An antibody Fv against an Aspergillus EamA domain-containing protein

The target is an EamA domain-containing protein from Aspergillus.

Target sequence: MPQITQYLFTLQSLPLLGSGVYTLLFPASAAQSPYFPLRGVSAGTIQAMSLSSLTLGTFYAIAAYQNNIPLMVATVPTRLLAAVVFYRTGEAAWRKVAPFEAVMGVVTALGVWFGR

Starting antibody, heavy then light variable domain, each numbered sequentially: VH: QVQLQQSDAELVKPGASVKISCKASGYTFTDYYMHWAKQKPEQGLEWIGYINPRNGETKYNEKFKGKATLTADKSSSTAYMQLNSLTSEDSAVYFCKRDGGDHWGQGTTLTVSS VL: DIQMTQSPASLSVSVGETVTITCRASENIFGFLAWYQQKQGKSPQLLVYAADDLEDGVPSRFSGSGSGTQYSLKINSLQSEDFGSYYCQHEFLDRLTFGGGTRLEIK

The predicted pose of the binder on its target:
């Protein structure tokens, strides 16, 4: 476990924190992002999403530091749910995120299972 | 429907000041930054700066600091750009543009002539 | 500041031809690049955003590509209404910087 899932959560925390800082400081630029479909979204809404991203990234970093298996396991159902939601009801741009969420959920579950 | 209506063309003398308006409708004015750009005849576009209409916070291209002043009036949903100490180099078409999409004003032509 | 170098400065081509306009940034702009078309006396109109995403209502003969510091706009099978000026633009770090423009003229 702990080494593989700790690395996975550390690596996931970096883009969450990085994108969170970017969208908080540069919401106008973030609205033009090739990475997320944020066009037409207000600056205040983008910054609200940035705060969620910063919080989640911080929690992933702490979970990795603490080797917090319960927290890591808890992310699996929500990532799989996100995959379903993005695929079924998301716009074309959000559908591209669905395979990533599914893969990360499965990889996390396998990492916990085989790491013990 | 998002609309940005700019004030009419201006003919002014060197040394004067002018204030160009951009009245917004069809959306919540305070939710989006407002950008301004300059285009000289037969030349490209230059970014001047932006204003956050919610709190009045501005950012300027260094080239336009001291030349341009951006303000916004929340009650009228109108952004303003004041240009000071006008010279012939300031003769151009000026556009406002809302952040977050393809929303441009129609342009305001400024002619500085003695 | 990130400098945008656009080439060519002008092109003279016939209807039905395919053209490619390029834009080079002095630093990585991570795909935060848009392409605009501007007709004489009009405001710019967005064609492509996020480097390769086509704006709604823009014909599929337009396409954007590129990454890092080099980006391209391709126009297949030019139509008579495609003549005008084209600008690349980045908005990385909340600055709007435009390329110098490309004037596309009928041969």
């Amino acid at each position: 476990m702990p080494q593989i899932t700790q690395y996975l959560f550390t690596l996931q925390s970096l883009p969450l924190l990085g994108s969170g800082v970017y969208t908080l400081l540069f919401p106008a630029s973030a609205a033009q992002s090739p990475y997320f479909p944020l066009r037409g979204v207000s600056a205040g809404t983008i910054q609200a999403m940035s705060l969620s991203s910063l919080t989640l990234g911080t929690f992933y970093a702490i979970a990795a530091y603490q080797n917090n298996i319960p927290l890591m396991v808890a992310t699996v159902p929500t990532r799989l749910l996100a995959a379903v939601v993005f695929y079924r009801t998301g716009e074309a741009a959000w559908r591209k995120v669905a395979p990533f969420e599914a893969v990360m959920g499965v990889v996390t579950a396998l990492g916990v299972w085989f790491g013990r | 429907q998002v609309q940005l209506q700019q004030s009419d063309a201006e003919l002014v003398k060197p040394g004067a000041s002018v204030k160009i308006s951009c009245k917004a409708s069809g959306y919540t004015f305070t939710d989006y930054y407002m950008h301004w750009a300059k285009q000289k005849p037969e030349q490209g576009l230059e970014w001047i700066g932006y204003i956050n209409p919610r709190n009045g916070e501005t950012k300027y291209n260094e080239k336009f600091k001291g030349k341009a002043t951006l303000t916004a009036d929340k009650s009228s949903s109108t952004a303003y750009m004041q240009l000071n100490s006008l010279t012939s180099e300031d003769s151009a078409v000026y556009f406002c543009k809302r952040d977050g999409g393809d929303h441009w004003g129609q342009g305001t032509t400024l002619t500085v002539s003695s | 500041d990130i400098q945008m170098t656009q080439s060519p400065a002008s092109l003279s081509v016939s209807v039905g031809e395919t053209v490619t306009i390029t834009c080079r940034a002095s630093e990585n702009i991570f795909g935060f690049l848009a392409w605009y078309q501007q007709k004489q006396g009009k405001s710019p109109q967005l064609l492509v955003y996020a480097a390769d995403d086509l704006e709604d209502g823009v014909p599929s003969r337009f396409s954007g590509s590129g990454s890092g510091t080099q980006y391209s706009l391709k126009i297949n099978s030019l139509q008579s209404e495609d003549f005008g000026s084209y600008y690349c633009q980045h908005e990385f770090l909340d600055r709007l910087t435009f390329g110098g423009g490309t004037r596309l003229e009928i041969k």

Nothing here was measured in a laboratory: the structures were computed, and each effect on binding was judged from how favorably a structure prediction model rated the interface.

1. The first variant carried two light-chain replacements, tyrosine in place of Phe32 in CDR-L1 and asparagine in place of Glu91 in CDR-L3. Phe32 had packed on the target's Gln32, Ser33, Pro34 and Tyr35, and Glu91 on its Ser29 and Gln32. Per the model, binding moved upward relative to the parent sequence, meaning the best design so far, here the starting antibody. This variant became the new parent. Light Tyr32 now also reached the target's Tyr22 and Ser29 and hydrogen-bonded to its Ser33, while the backbone of Asn91 bonded to the target's Ser29, a link formerly made by light Leu93. Tyrosine probably suits this mixed surface because it keeps the aromatic ring and adds a polar hydroxyl, but the two replacements were not separated.

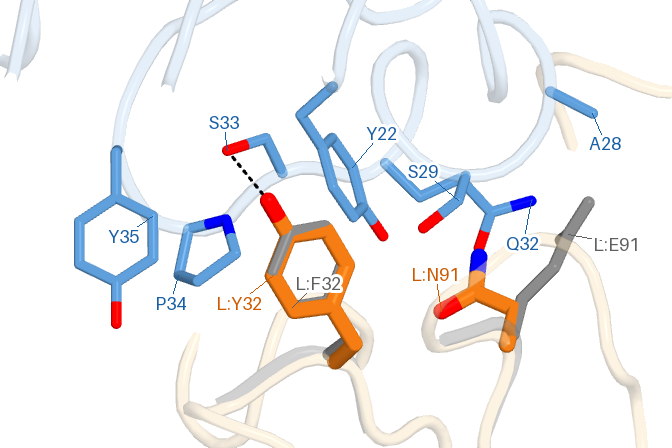
Tyrosine in place of light Phe32 and asparagine in place of light Glu91, with old side chains in gray, new ones in orange and the target's Tyr22, Ala28, Ser29, Gln32, Ser33, Pro34 and Tyr35 in blue. The close-ups each come from a single predicted structure, whose polar contacts are dashed; the description keeps to bonds found in a majority of the models.

2. The next variant put isoleucine in place of light Tyr32 and glutamate in place of light Asn91. Tyr32 had packed along the target from Tyr22 to Tyr35 with a hydrogen bond to Ser33, and the backbone of Asn91 had bonded to the target's Ser29. Set against the parent sequence, the variant was predicted to be far inferior in binding, and the parent stayed. The model found no bound arrangement it could trust. Because the starting antibody had tolerated Glu91 beside Phe32, suspicion falls on isoleucine, which has no aromatic ring.

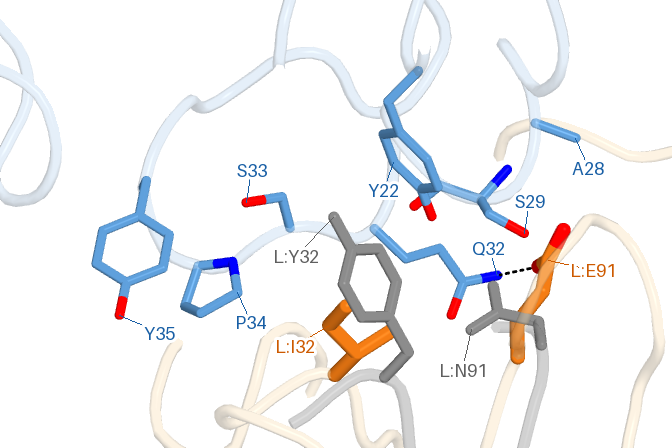
Isoleucine in place of light Tyr32 and glutamate in place of light Asn91, near the target's Tyr22, Ala28, Ser29, Gln32, Ser33, Pro34 and Tyr35.

3. Three replacements came together here: asparagine in place of heavy Tyr33 in CDR-H1, lysine in place of light Tyr32 and threonine in place of light Asn91. Heavy Tyr33 had packed on the target's Pro27, Ala28 and Ala43; the two light residues held the contacts just described. For the binder in complex with the target, this was predicted to be a strongly affinity-reducing change, and it was not carried forward. No reliable placement on the target emerged. Two aromatic side chains had been exchanged for polar or charged ones, a likely cause, though the share of each replacement is unknown.

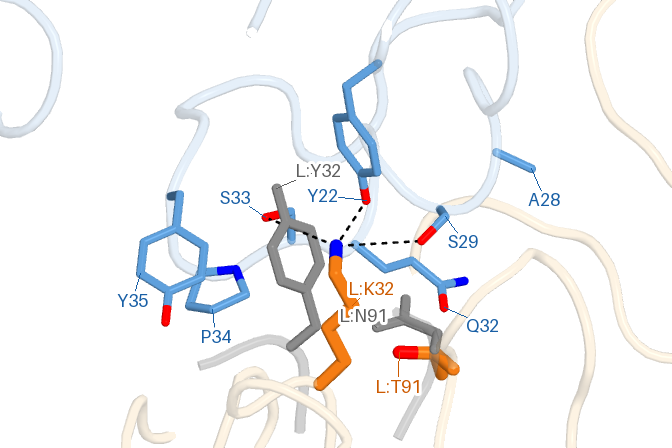
Lysine in place of light Tyr32 and threonine in place of light Asn91, near the target's Tyr22, Ala28, Ser29, Gln32, Ser33, Pro34 and Tyr35.

4. This variant combined methionine in place of heavy Tyr33, glutamine in place of light Ala50 in CDR-L2 and valine in place of light Asp94 in CDR-L3. Ala50 had packed on the target's Pro34. Asp94 had packed on Phe26 and Ala28 of the target, and its side chain had bonded to the backbone of Ser29. The binder bearing all three was predicted to stick to the target far worse than the parent sequence, which was kept. The model could no longer place the antibody with confidence. Valine cannot replace aspartate's side-chain hydrogen bond, which may have contributed, but the three effects cannot be told apart.

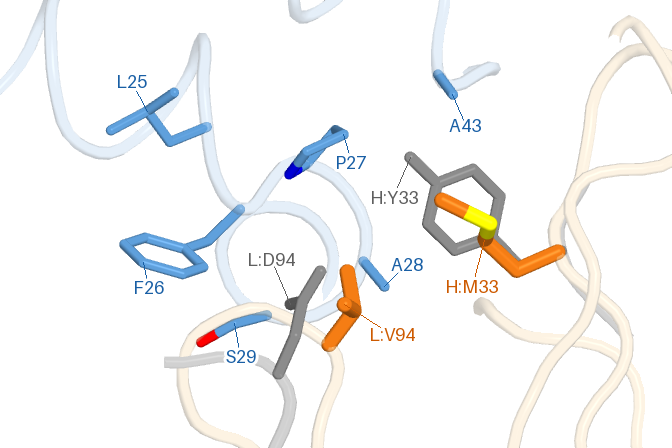
Methionine in place of heavy Tyr33 and valine in place of light Asp94, laid onto the earlier design's pose, near the target's Leu25, Phe26, Pro27, Ala28, Ser29 and Ala43.

5. Phenylalanine in place of heavy Tyr33 was joined by two light-chain replacements, proline in place of Gly31 and histidine in place of Asp94. Gly31, in CDR-L1, had only grazed the target's Pro34; Tyr33 and Asp94 had their earlier roles. Per the model, binding moved sharply downward relative to the parent sequence, which remained in use. Again there was no dependable complex to inspect. Phenylalanine keeps the ring of Tyr33, so the loss of aspartate's negative charge or the rigidity of proline may matter as much as the missing hydroxyl; the variant does not say which.

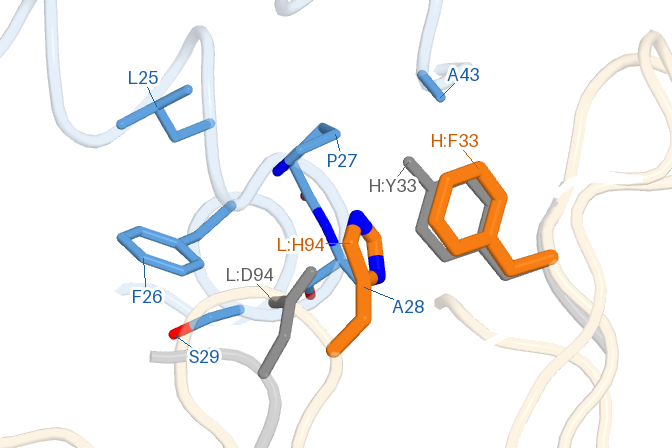
Phenylalanine in place of heavy Tyr33 and histidine in place of light Asp94, laid onto the earlier design's pose, near the target's Leu25, Phe26, Pro27, Ala28, Ser29 and Ala43.

6. A single replacement followed, glutamate in place of heavy Gly100 in CDR-H3. The glycine had made only slight contact with the target's Gln32, Arg39 and Gly40. Set against the parent sequence, the variant was predicted to be about indistinguishable in binding, and the parent stayed. Glu100 nevertheless packed on Arg39 and Gly40, formed a salt bridge with Arg39 and bonded through its side chain to the backbone of Gly40. Opposite charges make the pairing with arginine reasonable. Heavy Tyr33 lost its packing on the target's Pro27, which may have offset the gain.

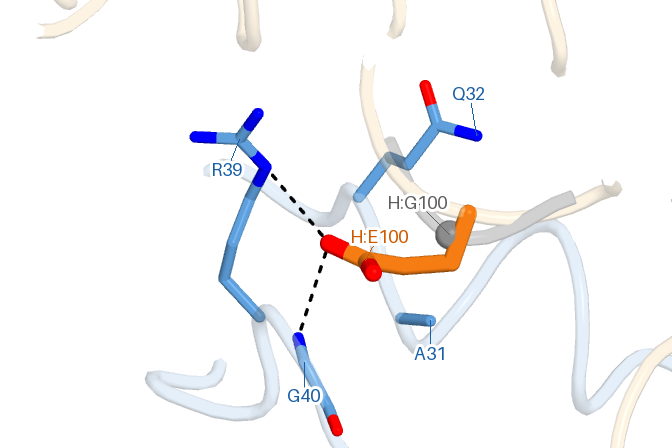
Glutamate in place of heavy Gly100, near the target's Ala31, Gln32, Arg39 and Gly40.

7. Isoleucine in place of heavy Asp102, also in CDR-H3, was tried alone. The aspartate had lain at the edge of the interface, just brushing the target's Arg39. For the binder in complex with the target, this was predicted to be a roughly affinity-neutral change, and it was not carried forward. Isoleucine brushed Arg39 just as lightly. With so little contact before or after, the position probably has little influence.

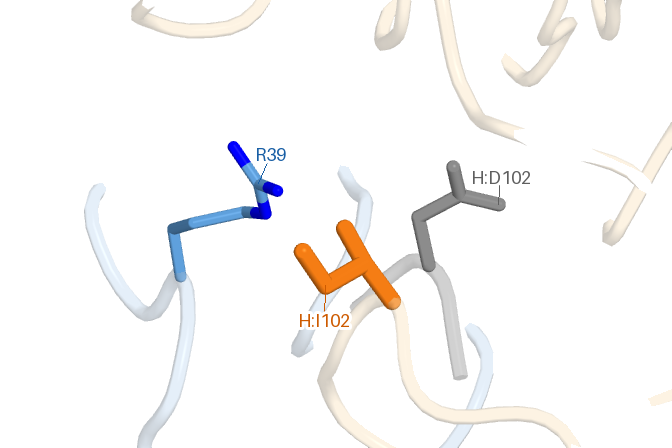
Isoleucine in place of heavy Asp102, near the target's Arg39.

8. Two bulky hydrophobic residues then entered CDR-H3: phenylalanine in place of heavy Asp99 and leucine in place of heavy Gly101. Asp99 had packed on the target's Ala28, and Gly101 had made marginal contact with Gln32 and Arg39. The binder bearing both was predicted to stick to the target worse than the parent sequence, which was retained. Phe99 still packed on Ala28, and Leu101 now packed on Gln32 and Arg39. In CDR-H1, however, heavy Asp31 lost its packing on the target's Ser42 and its backbone bond to Ala43, and heavy Tyr33 lost Ala28. The added bulk may have disturbed that neighboring loop.

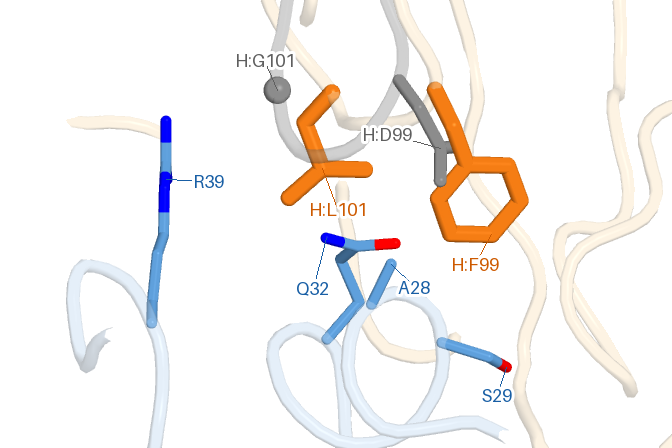
Phenylalanine in place of heavy Asp99 and leucine in place of heavy Gly101, with the old binder laid onto the new pose, near the target's Ala28, Ser29, Gln32 and Arg39.

9. Tryptophan in place of light Gly31 was tested alone; the glycine had barely met the target's Pro34. Per the model, binding after this replacement moved neither clearly up nor down relative to the parent sequence, which stayed in place. Trp31 packed on the target's Pro34 and Tyr35, and light Asn91 gained packing on Gln32, but light Tyr32 lost its hydrogen bond to Ser33. A large aromatic surface can suit proline and tyrosine, yet here the gain was probably balanced by that loss.

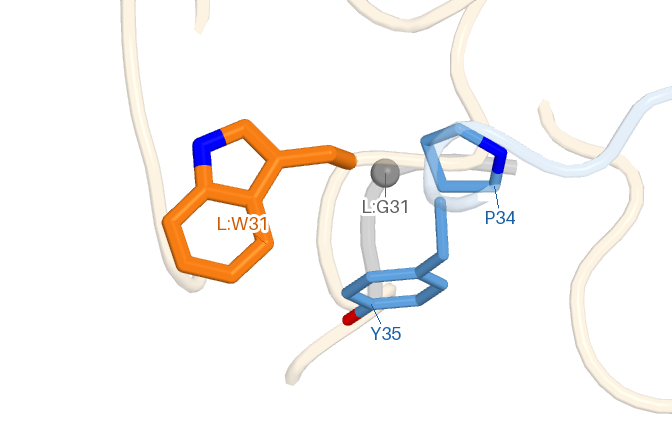
Tryptophan in place of light Gly31, near the target's Pro34 and Tyr35.

10. Lysine in place of light Tyr49 altered a framework residue that had packed on the target's Arg39. Set against the parent sequence, the variant was predicted to be far inferior in binding, and it was dropped. The model gave no credible bound pose. Since this replacement stood alone, the predicted loss belongs to it: lysine removes an aromatic ring and probably sets a second positive charge near the arginine.

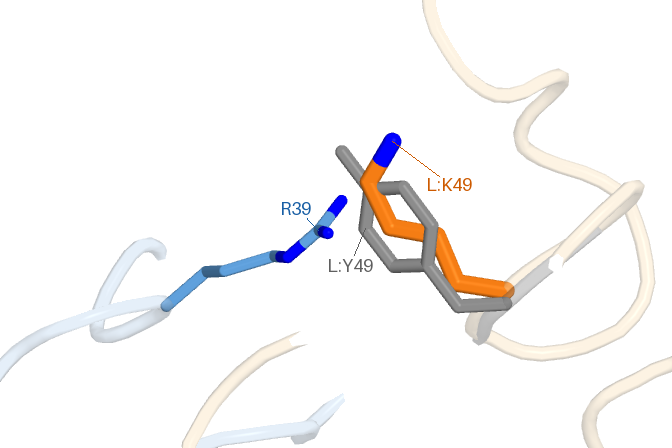
Lysine in place of light Tyr49, near the target's Arg39.

11. Here asparagine in place of heavy Asp99 and leucine in place of heavy Gly101 were joined by serine in place of light Tyr32. Asp99 had packed on the target's Ala28, Gly101 had touched Gln32 and Arg39 faintly, and Tyr32 had its broad contact from Tyr22 to Tyr35. For the binder in complex with the target, this was predicted to be a strongly affinity-reducing change, and the parent sequence stayed. No convincing complex was obtained. Serine is much smaller than tyrosine and has no ring, a plausible cause, but the replacements were not separated.

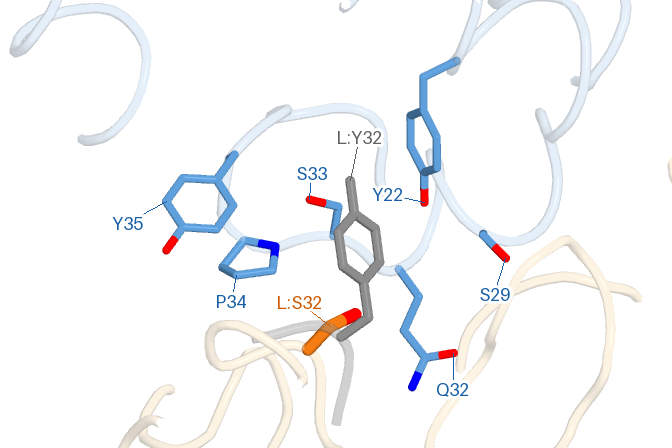
Serine in place of light Tyr32, near the target's Tyr22, Ser29, Gln32, Ser33, Pro34 and Tyr35.

12. Asparagine in place of heavy Asp99 was now made alone, where the aspartate had packed on the target's Ala28. The binder bearing it was predicted to stick to the target better than the parent sequence, and it became the new parent. Asn99 kept its packing on Ala28 and added side-chain hydrogen bonds to the backbone of Ala28 and to Gln32. An uncharged amide probably suits these polar partners better than a carboxylate. Elsewhere, light Asn91 gained packing on Gln32 and the backbone of light Leu93 bonded to Ser29, while light Tyr32 lost its bond to Ser33.

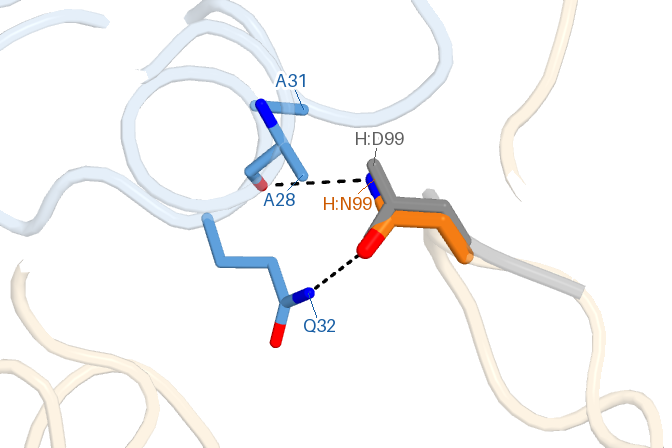
Asparagine in place of heavy Asp99, near the target's Ala28, Ala31 and Gln32.

13. Phenylalanine replaced tyrosine at two places, heavy Tyr32 in CDR-H1 and light Tyr32. The heavy tyrosine had packed on the target's Gly40 and Ser42, its side chain bonding to the backbone of Gly40; the light one had packed on Tyr22, Ser29, Gln32, Ser33, Pro34 and Tyr35. Per the model, binding moved neither clearly up nor down relative to the parent sequence, which was kept. Heavy Phe32 packed on Gly40, Val41 and Ser42, and light Phe32 kept all its predecessor's packing. The rings therefore seem to matter more than the hydroxyls at these two positions.

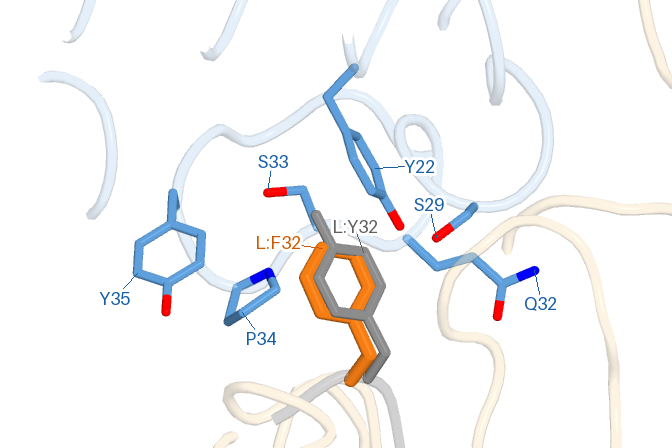
Phenylalanine in place of light Tyr32, near the target's Tyr22, Ser29, Gln32, Ser33, Pro34 and Tyr35.

14. Phenylalanine in place of heavy Tyr32 returned, with glutamate in place of heavy Gly100 and leucine in place of light Phe92 in CDR-L3. Heavy Tyr32 had its contacts with Gly40 and Ser42, Gly100 had grazed the target's Gln32, and Phe92 had packed on Tyr22. Set against the parent sequence, the variant was predicted to be superior in binding, and it became the new parent. Heavy Phe32 packed on Gly40, Val41 and Ser42. Glu100 packed on Ala31, Gln32 and Arg39 and formed a salt bridge with Arg39, a sensible pairing of charges. Leu92 touched the target only lightly. The gain belongs to the combination.

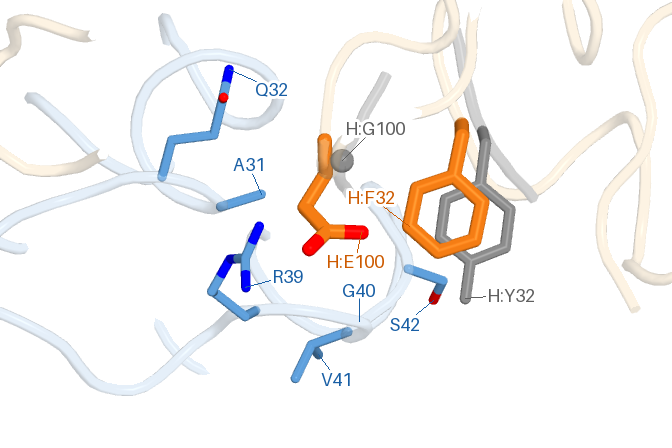
Phenylalanine in place of heavy Tyr32 and glutamate in place of heavy Gly100, near the target's Ala31, Gln32, Arg39, Gly40, Val41 and Ser42.

15. This variant paired isoleucine in place of heavy Tyr33 with asparagine in place of light Asp94. Tyr33 had packed on the target's Ala28 and Ala43; Asp94 had packed on Phe26 and Ala28, with side-chain bonds to the backbone of Ala28 and Ser29. For the binder in complex with the target, this was predicted to be a strongly affinity-reducing change, and the parent sequence stayed. The model lost its confident view of the complex. Isoleucine lacks the aromatic ring and asparagine the negative charge; either loss, or both, could be responsible.

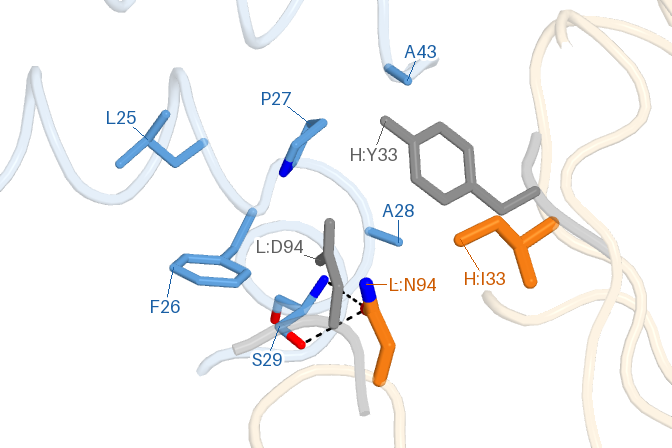
Isoleucine in place of heavy Tyr33 and asparagine in place of light Asp94, near the target's Leu25, Phe26, Pro27, Ala28, Ser29 and Ala43.

16. Three light-chain replacements came together: serine in place of Asp53 in CDR-L2, and glycine in place of Leu93 and tyrosine in place of Leu96 in CDR-L3. Asp53 and Leu96 had no steady contact with the target, whereas Leu93 had packed on Tyr22 and Phe26 and bonded through its backbone to Tyr22. The binder bearing all three was predicted to stick to the target better than the parent sequence, and it became the new parent. The backbone of Gly93 bonded to both Tyr22 and Ser29. Tyr96 packed on Ser29 and bonded through its side chain to that residue's backbone, which its polar hydroxyl makes possible. Heavy Glu100 lost its salt bridge with Arg39, so the gain was not uniform, and its source remains unassigned.

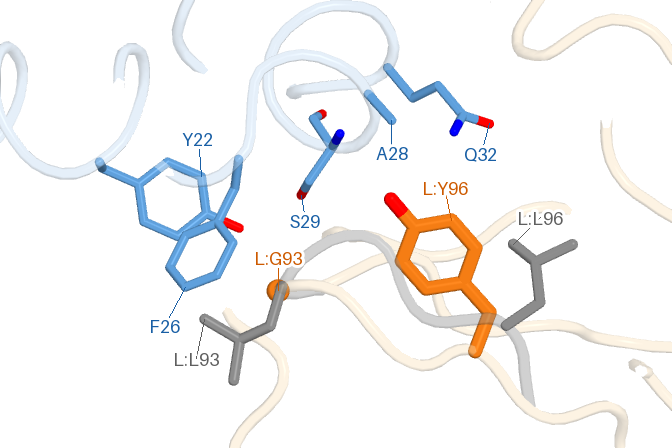
Glycine in place of light Leu93 and tyrosine in place of light Leu96, near the target's Tyr22, Phe26, Ala28, Ser29 and Gln32.

17. Three heavy-chain replacements were combined: alanine in place of Asp31, phenylalanine in place of Tyr50 in CDR-H2 and serine in place of Gly101. Asp31 had packed on the target's Ser42 and bonded backbone to backbone with Ala43; Tyr50 and Gly101 had made faint contact with Ala28 and Arg39, respectively. Per the model, binding moved sharply downward relative to the parent sequence, which was kept. Ala31 held the backbone bond but lost Ser42, as expected of a smaller side chain. Phe50 packed on Ala28, and Ser101 changed little. Heavy Glu100 lost its packing on Arg39 and its bond to the backbone of Gly40. These shifts do not fully explain so large a drop.

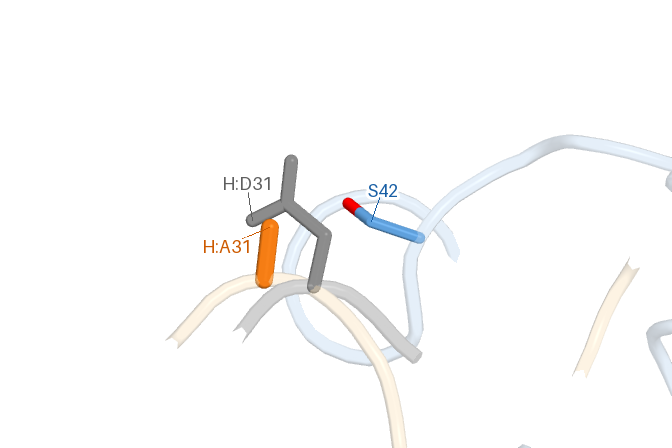
Alanine in place of heavy Asp31, near the target's Ser42.

The overall best design was therefore the sixteenth variant, predicted to bind far better than the starting antibody. It carries phenylalanine, asparagine and glutamate at heavy 32, 99 and 100, and tyrosine, serine, asparagine, leucine, glycine and tyrosine at light 32, 53, 91, 92, 93 and 96.

Final antibody, heavy then light variable domain: VH: QVQLQQSDAELVKPGASVKISCKASGYTFTDFYMHWAKQKPEQGLEWIGYINPRNGETKYNEKFKGKATLTADKSSSTAYMQLNSLTSEDSAVYFCKRNEGDHWGQGTTLTVSS VL: DIQMTQSPASLSVSVGETVTITCRASENIFGYLAWYQQKQGKSPQLLVYAADSLEDGVPSRFSGSGSGTQYSLKINSLQSEDFGSYYCQHNLGDRYTFGGGTRLEIK

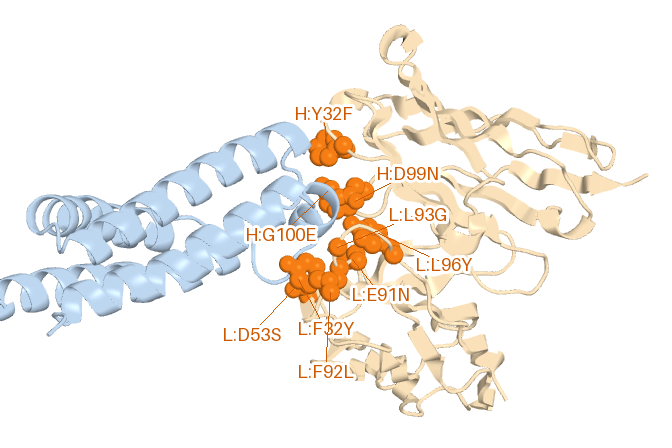
The whole final complex, with the target in pale blue, the binder in pale orange and the side chains that differ from the start shown as orange spheres.

What this target wants from a binder, as far as the predictions go, is aromatic rings set among well-chosen polar groups. Light position 32 favors tyrosine or phenylalanine against the stretch from Tyr22 to Tyr35; isoleucine, lysine and serine appeared only in variants that failed badly, though always with other replacements. Heavy position 32 likewise accepts either aromatic residue beside Gly40 and Ser42. Light Tyr49 is best kept against Arg39, since lysine alone was predicted to be ruinous.

Heavy position 99 favors asparagine, the clearest single gain, which bonds to Ala28 and Gln32. Heavy Tyr33 and light Asp94 are safest left alone: every variant that changed either one did badly, but never through a single replacement, so their separate weights are unknown. Near Arg39, an acidic side chain makes chemical sense. Light Glu55 kept a salt bridge there in the final model, while heavy Glu100 was neutral alone and helpful only in company. In CDR-L3, glycine at 93 and tyrosine at 96 are favored as part of a set, with bonds to Ser29.

The predictions advise against added positive charge near Arg39 and against bulky hydrophobic residues packed together into CDR-H3. Heavy Asp102 and light Gly31 tolerated the single replacements tried, isoleucine and tryptophan, but neither brought a predicted gain.